Designing a minibinder against the heme-transporting ATPase CcmA

The target is the cytochrome c biogenesis heme-transporting ATPase CcmA from Pseudomonadota.

Target sequence: MRTQEVSVLEAHDLKCVKGSTELFSNVHLELESGEALVVEGSNGSGKTSLLRILCGFNYPADGEITWNGESVEGHDNYQQQISYIGHASGVKLDLTVTENLVFAQRLVGSDRTEAEIKEIIRAVGLFKQRNILTRKLSAGQKRRVALARLQLEERQLWILDEPLTALDKDFVAEFEMVLKNHLEQKGMLIVTTHRELKLPSTLMKKISLSNL

Starting binder: MTAFEKALDLFLFGFVYFGGDPDFPQEILRDFFYELIGKRYSDEELAQMSDKEIRALVMEALREMRKWLKENQ

A model of the two together, with the target as the first chain:
Amino acid sequence: MRTQEVSVLEAHDLKCVKGSTELFSNVHLELESGEALVVEGSNGSGKTSLLRILCGFNYPADGEITWNGESVEGHDNYQQQISYIGHASGVKLDLTVTENLVFAQRLVGSDRTEAEIKEIIRAVGLFKQRNILTRKLSAGQKRRVALARLQLEERQLWILDEPLTALDKDFVAEFEMVLKNHLEQKGMLIVTTHRELKLPSTLMKKISLSNL
Amino acid sequence: MTAFEKALDLFLFGFVYFGGDPDFPQEILRDFFYELIGKRYSDEELAQMSDKEIRALVMEALREMRKWLKENQ
Repeated sequence: MRTQEVSVLEAHDLKCVKGSTELFSNVHLELESGEALVVEGSNGSGKTSLLRILCGFNYPADGEITWNGESVEGHDNYQQQISYIGHASGVKLDLTVTENLVFAQRLVGSDRTEAEIKEIIRAVGLFKQRNILTRKLSAGQKRRVALARLQLEERQLWILDEPLTALDKDFVAEFEMVLKNHLEQKGMLIVTTHRELKLPSTLMKKISLSNL
Repeated sequence: MTAFEKALDLFLFGFVYFGGDPDFPQEILRDFFYELIGKRYSDEELAQMSDKEIRALVMEALREMRKWLKENQ
């Protein structure tokens, strides 16, 4: 039995202001290896803003974020632990499915073989579409291209903004198994969703960003 | 393709990858990358860089682009 490294993400007193409007304040969270955090809240409560702050893409107006006890501010090492899939798909529409993954690999420094990339495409149900321009794909298929990045990048912390939107029930069930396996391998998950996630409740935490 | 053009392609992809507007004028992105990176390094210098070094320059350019966009909103 191998000892697994325990990772801990903490945020204390997070505050987000957009323009003159405070989206949230006094947000606290703690997330450990093997745990999922579900971020809830009305539209406009700052869910996407919180996820981007936790990714290090945006600075909070106040508060601190630590990874394994060390501040994440200005540290590229923390960002290398994160796979982020935002509300926008983050796919280049004038590239094929395969080309999107090849460019993503070059950007993040992954070393997947061509055969491995084909297997990743197959796993998200897009093998027949692998040479089709992403512009020609349905919204659900574009989402599947974005989700394929999770296998490409193999990062410990997944931060996913509405990852199940536009997906059919069969793919949702398959993706929920991917999420469960990630947690079982001591991965970490932060997710927004309007759909109930079928994950073990003992592994899930929730935070609400009600307009306060 | 030149080493600069390869790095530029990666920067243009990265802009969208990290949530940039896919309809944002690519001409502005190209000019930005040229001013920040293209004027600093010759094509020969870029060609001698490792893949890791090129990724670091692209990530720097993406950070500066995000800062520029924030300042011009």

All structures and binding effects described here come from computation, not from experiment.

1. The L10M/L12M mutant is predicted to bind better than the starting binder. In helix 1, M10 keeps leucine's contact with target L107 and trades R106 for F103, while M12 makes no lasting contact. Nearby, binder D9 gains a salt bridge to target K92. Flexible methionine may fit this hydrophobic patch better, though neither substitution is tested alone. Both enter the parent sequence, the best design so far, on which each new mutant is built.

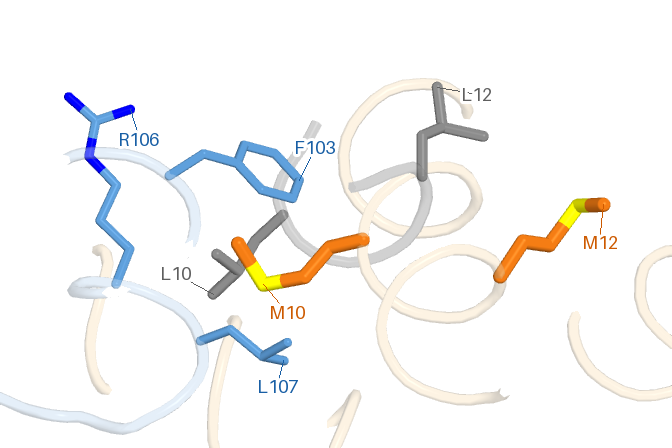
L10M and L12M near target F103, R106 and L107, with old side chains gray, new ones orange and target residues blue. In every panel, a dashed line is a polar contact in that particular model; the text goes by what most predictions agree on, which may be fewer bonds.

2. What D21E/L62Q does to predicted binding is reduce it. The binder's loop residue 21 keeps its salt bridge to target R52, but position 62 in helix 4 gives up its packing against target F57. A polar amide is probably a poorer partner for that ring than leucine. The parent sequence stays.

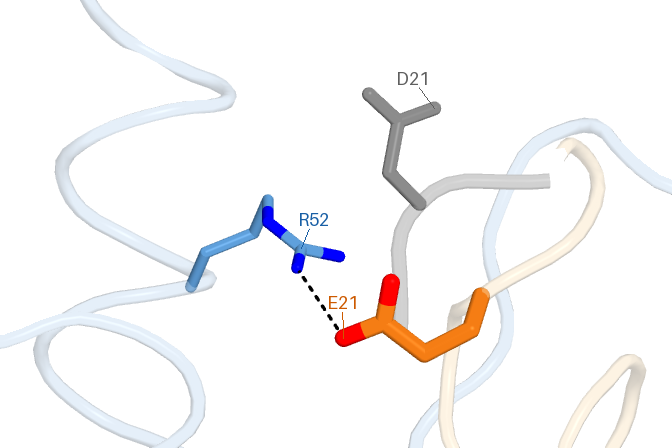
D21E beside target R52.

3. Under R55E/R66L, modelled binding is far worse. Binder R55 hydrogen-bonds to the target backbone at L107 and V108, and binder R66 to the G56 backbone and Q79. The mutant loses these bonds, and a new salt bridge from E55 to target R106 apparently cannot compensate. Neither replacement can donate side-chain hydrogen bonds as arginine does.

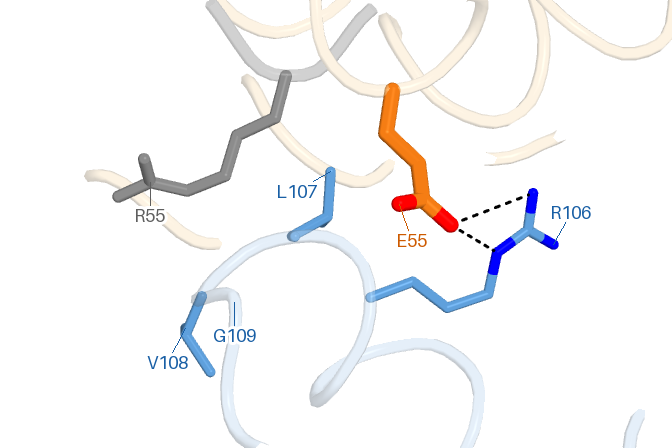
R55E with target R106, L107, V108 and G109.

4. The binder receives D9E/D51E, and the computed outcome is a steep decline. E9 lies against target F103 instead of pairing with K92, position 51 still only grazes target R106, and binder D21 loses its bridge to target R52. Both substitutions preserve charge, so side-chain length seems to matter at one or both sites.

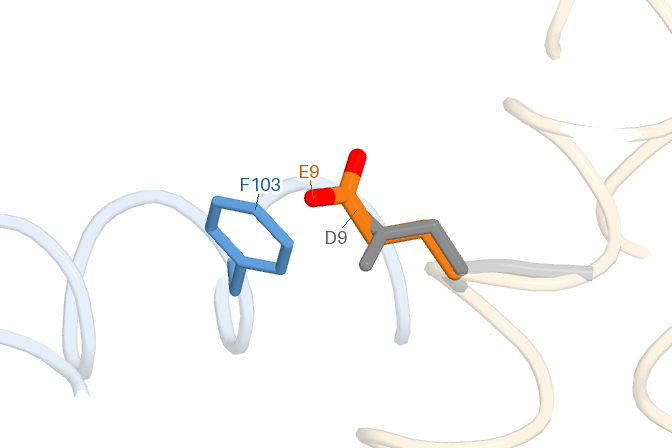
D9E near target F103, with the old binder laid onto the new pose.

5. The F13E/P22E mutant is expected to bind less tightly than the parent sequence. Binder F13 nestles against target G90, V91, K92, F103 and L107, whereas glutamate retains only K92 and F103. New salt bridges, from E13 to target K92 and from E22 to target R52, apparently do not repay the lost aromatic packing.

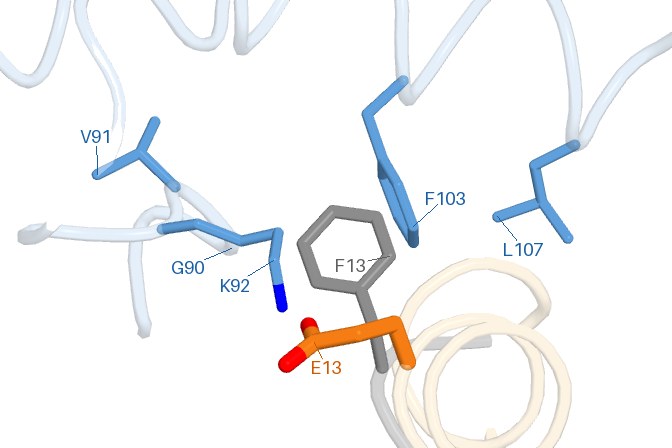
F13E among target G90, V91, K92, F103 and L107.

6. D9R/F13D makes predicted binding worse. D13 takes over the salt bridge to target K92 from binder position 9, but lacks the ring's contacts with target G90, V91 and L107. R9 also puts a positive charge near that lysine. Either could contribute.

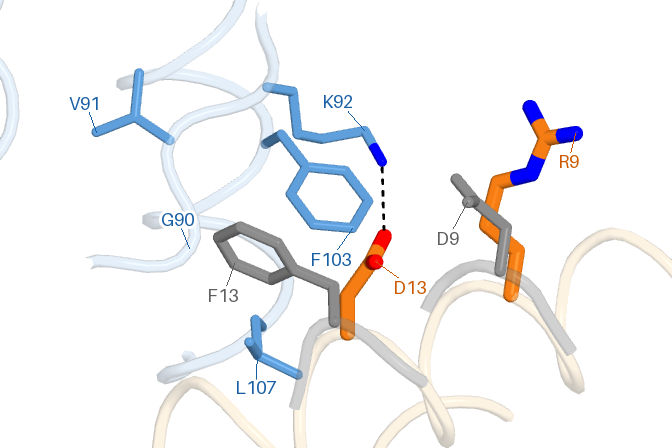
F13D and D9R with target G90, V91, K92, F103 and L107.

7. For M10Y/K70Y, the modelled interface is weaker. Y10 keeps methionine's contacts and adds target R106. Y70 still rests on target Y59 but cannot form lysine's salt bridge with target E73, which is a plausible cost.

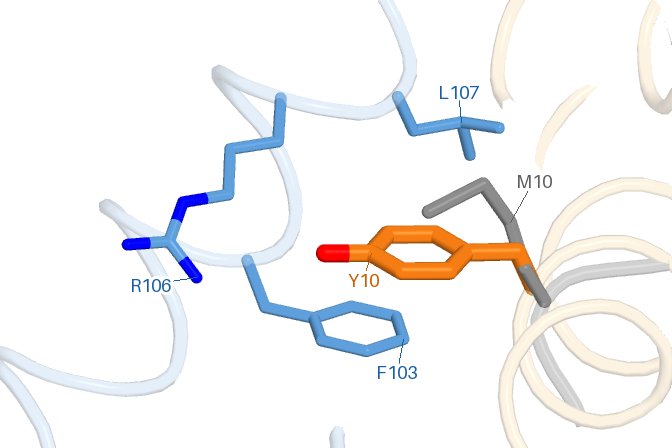
M10Y beside target F103, R106 and L107.

8. Relative to the parent sequence, D21E/R66A reduces predicted binding. E21 no longer holds target R52, and A66 loses arginine's hydrogen bonds to target G56 and Q79 and most of its contact with F57. The whole binder shifts. Since E21 keeps its bridge in mutant 2, the loss here may follow from that movement.

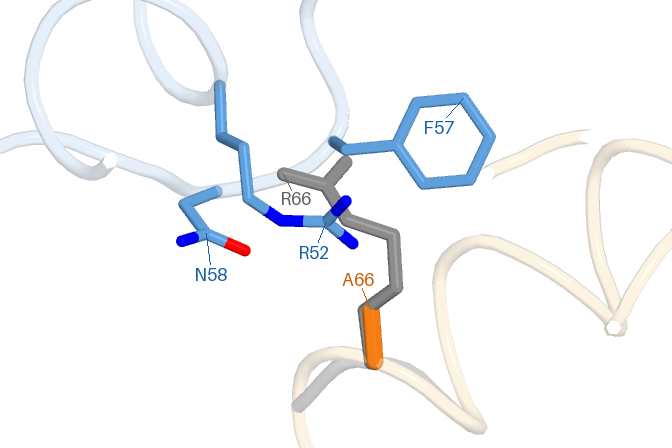
R66A near target R52, F57 and N58, with the old binder laid onto the new pose.

9. With Y17F/D51K, computed binding is far worse. Binder Y17 sits among target A104, L107 and V108 and hydrogen-bonds to R149 and E153, while binder D51 lies at the edge of target R106. The mutant cannot be placed reliably, so its contacts offer no explanation. The missing hydroxyl and a lysine near an arginine are both suspects.

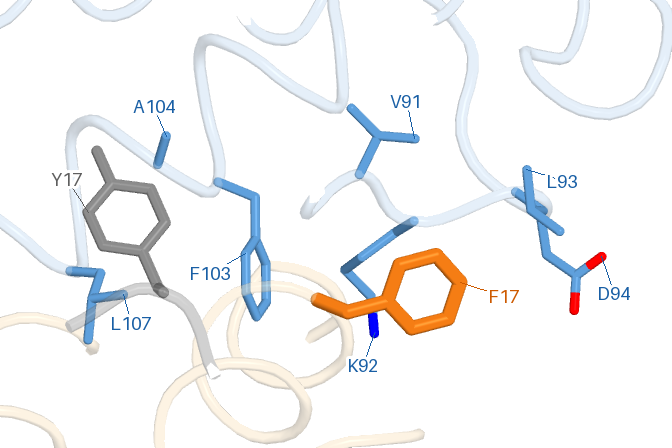
Y17F with target V91, K92, L93, D94, F103, A104 and L107, the mutant laid onto the earlier design's pose.

10. Y17F is now paired with P22E, and the predicted outcome is essentially no change. F17 loses the hydrogen bonds but keeps most of tyrosine's packing, and E22 only brushes target R52 and A88. The hydroxyl thus looks dispensable, which points toward D51K in the previous mutant, unless E22 compensates here. The parent sequence is retained.

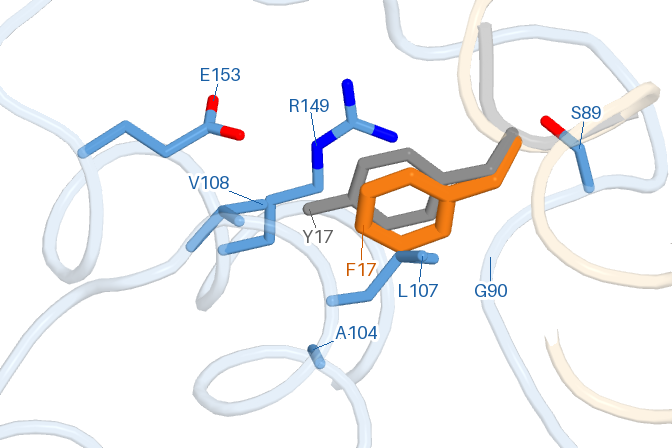
Y17F among target S89, G90, A104, L107, V108, R149 and E153.

11. The M10F/F18L mutant is expected to bind about as well as the parent sequence. Both positions lose target L107, but F10 lies against target F103 and R106, and L18 still meets target F57. These sites seem to tolerate some exchange of hydrophobic side chains. Neither substitution is kept.

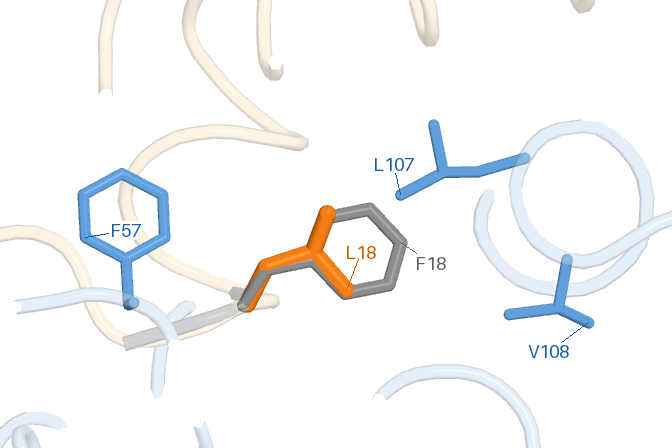
F18L near target F57, L107 and V108.

12. E35K/M59Q makes the binder bind better in the prediction. Binder M59 only skims target L107, whereas the amide of Q59 hydrogen-bonds to its backbone. Binder R55 moves its own hydrogen bonding from the target's L107 and V108 backbone to that of R106. Position 35, in helix 2, has no stable target contact either way, so Q59 is the likelier cause, although an indirect effect of K35 remains possible. Both join the parent sequence.

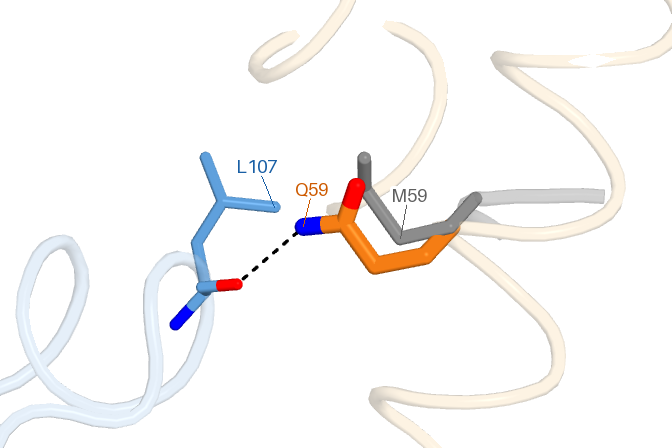
M59Q beside target L107.

13. For F15W/F18H, the computed interface is weaker than that of the new parent sequence. Both residues still touch target F57, but H18 loses phenylalanine's contacts with target L107 and V108. Losing L107 is tolerated in mutant 11, so histidine's polarity or tryptophan's bulk may matter more.

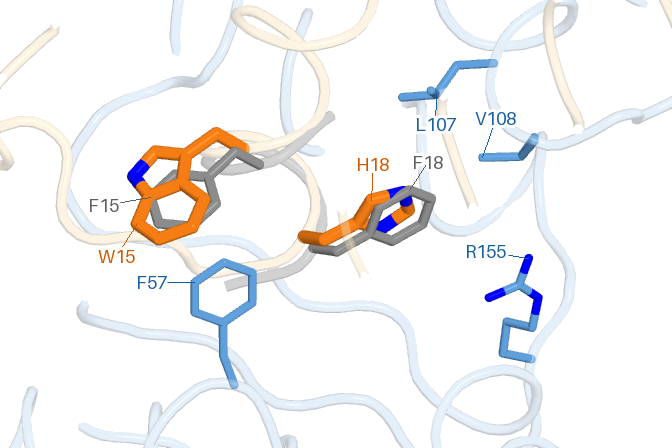
F18H and F15W with target F57, L107, V108 and R155.

14. What F13I/R55K does to predicted binding is cut it sharply. Of the ring's target contacts, I13 keeps only F103. K55 loses the hydrogen bond to the target's R106 backbone, and binder Y17 lets go of target E153. Preserving hydrophobicity and charge is apparently not enough when the shapes change.

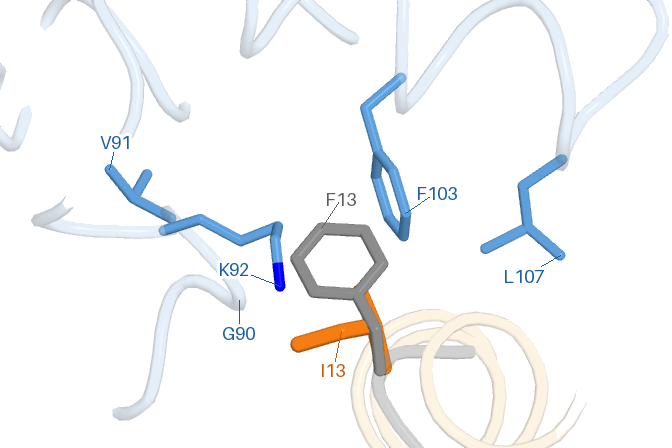
F13I among target G90, V91, K92, F103 and L107.

15. Under F13W/R66Q, modelled binding is worse. W13 keeps most of phenylalanine's contacts but misses target L107. Q66 gains a hydrogen bond to the target's G56 backbone while giving up the salt bridge to target D76. The larger ring, the lost charge or both could be responsible.

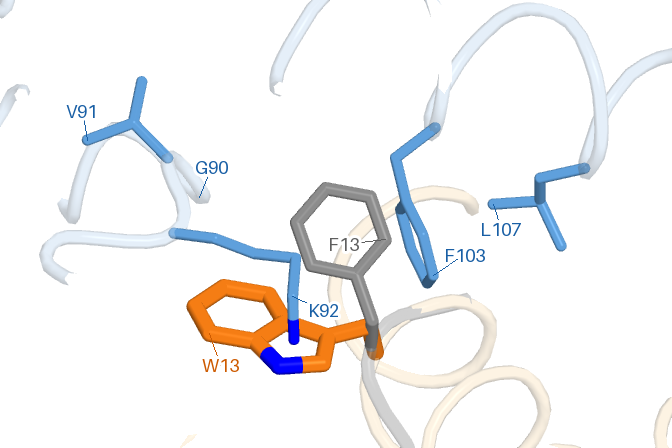
F13W among target G90, V91, K92, F103 and L107.

16. The binder receives G19A/Q73D, and the predicted result is a large decline. A19 gains a backbone hydrogen bond to target R52, but binder F15 and F18 both come away from target F57, perhaps because the added methyl disturbs the loop after helix 1. At the binder's C-terminus, D73 loses glutamine's hydrogen bond to the backbone of target Y59.

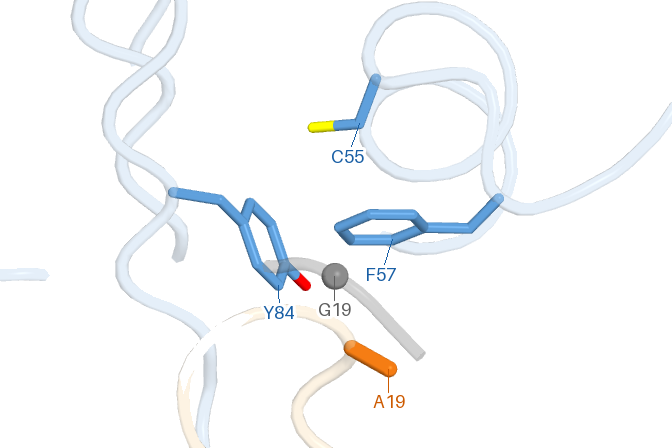
G19A near target C55, F57 and Y84.

17. The G20Y/R63N mutant is expected to bind far less tightly than the parent sequence. Y20 settles against target F57, but N63 loses arginine's salt bridge to target D76. Binder M10 also loses target F103, and binder F13 loses G90 and V91. A bulky loop residue may displace helix 1, though its effect cannot be separated from the missing charge.

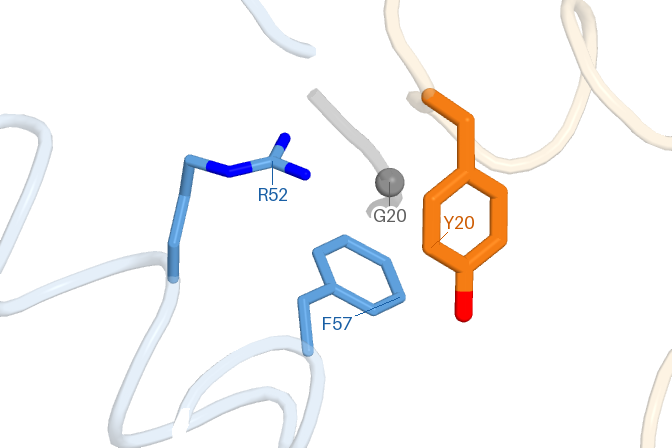
G20Y beside target R52 and F57.

The best design is mutant 12, which carries L10M, L12M, E35K and M59Q. It is predicted to bind far better than the starting binder, with a confidently modelled interface.

Final sequence: MTAFEKALDMFMFGFVYFGGDPDFPQEILRDFFYKLIGKRYSDEELAQMSDKEIRALVQEALREMRKWLKENQ

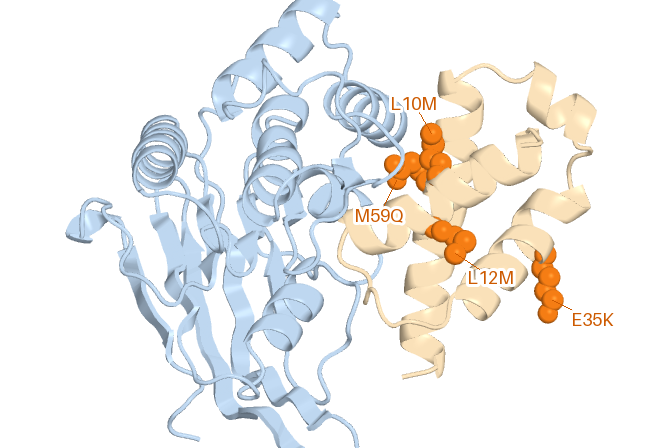
The final complex, with the target pale blue, the binder pale orange and side chains that differ from the start as orange spheres.

The predictions favor a hydrophobic face on binder helix 1, covering target F57, G90 to K92, and the helix bearing F103 and L107. Binder position 13 does best as phenylalanine: every mutant with an acid, isoleucine or tryptophan there fares worse, though each carries a second substitution. Position 17 suits an aromatic ring, with the hydroxyl apparently optional. Positions 10 and 18 accept some hydrophobic exchange, and F15 adds packing against target F57.

Around that face, the models favor well-placed polar groups. Binder R55 and Q59 hydrogen-bond to the target backbone at R106 and L107. Binder R63, R66 and K70 supply positive charge for target D76 and E73, while the binder's short acids D9 and D51 pair with target K92 and R106.

With the caveat that all substitutions come in pairs, the predictions argue against removing those basic residues, lengthening or reversing those acids, putting polar side chains at binder positions 18 and 62, or enlarging the binder's loop glycines 19 and 20. They also disfavor trading aromatic packing for a new salt bridge.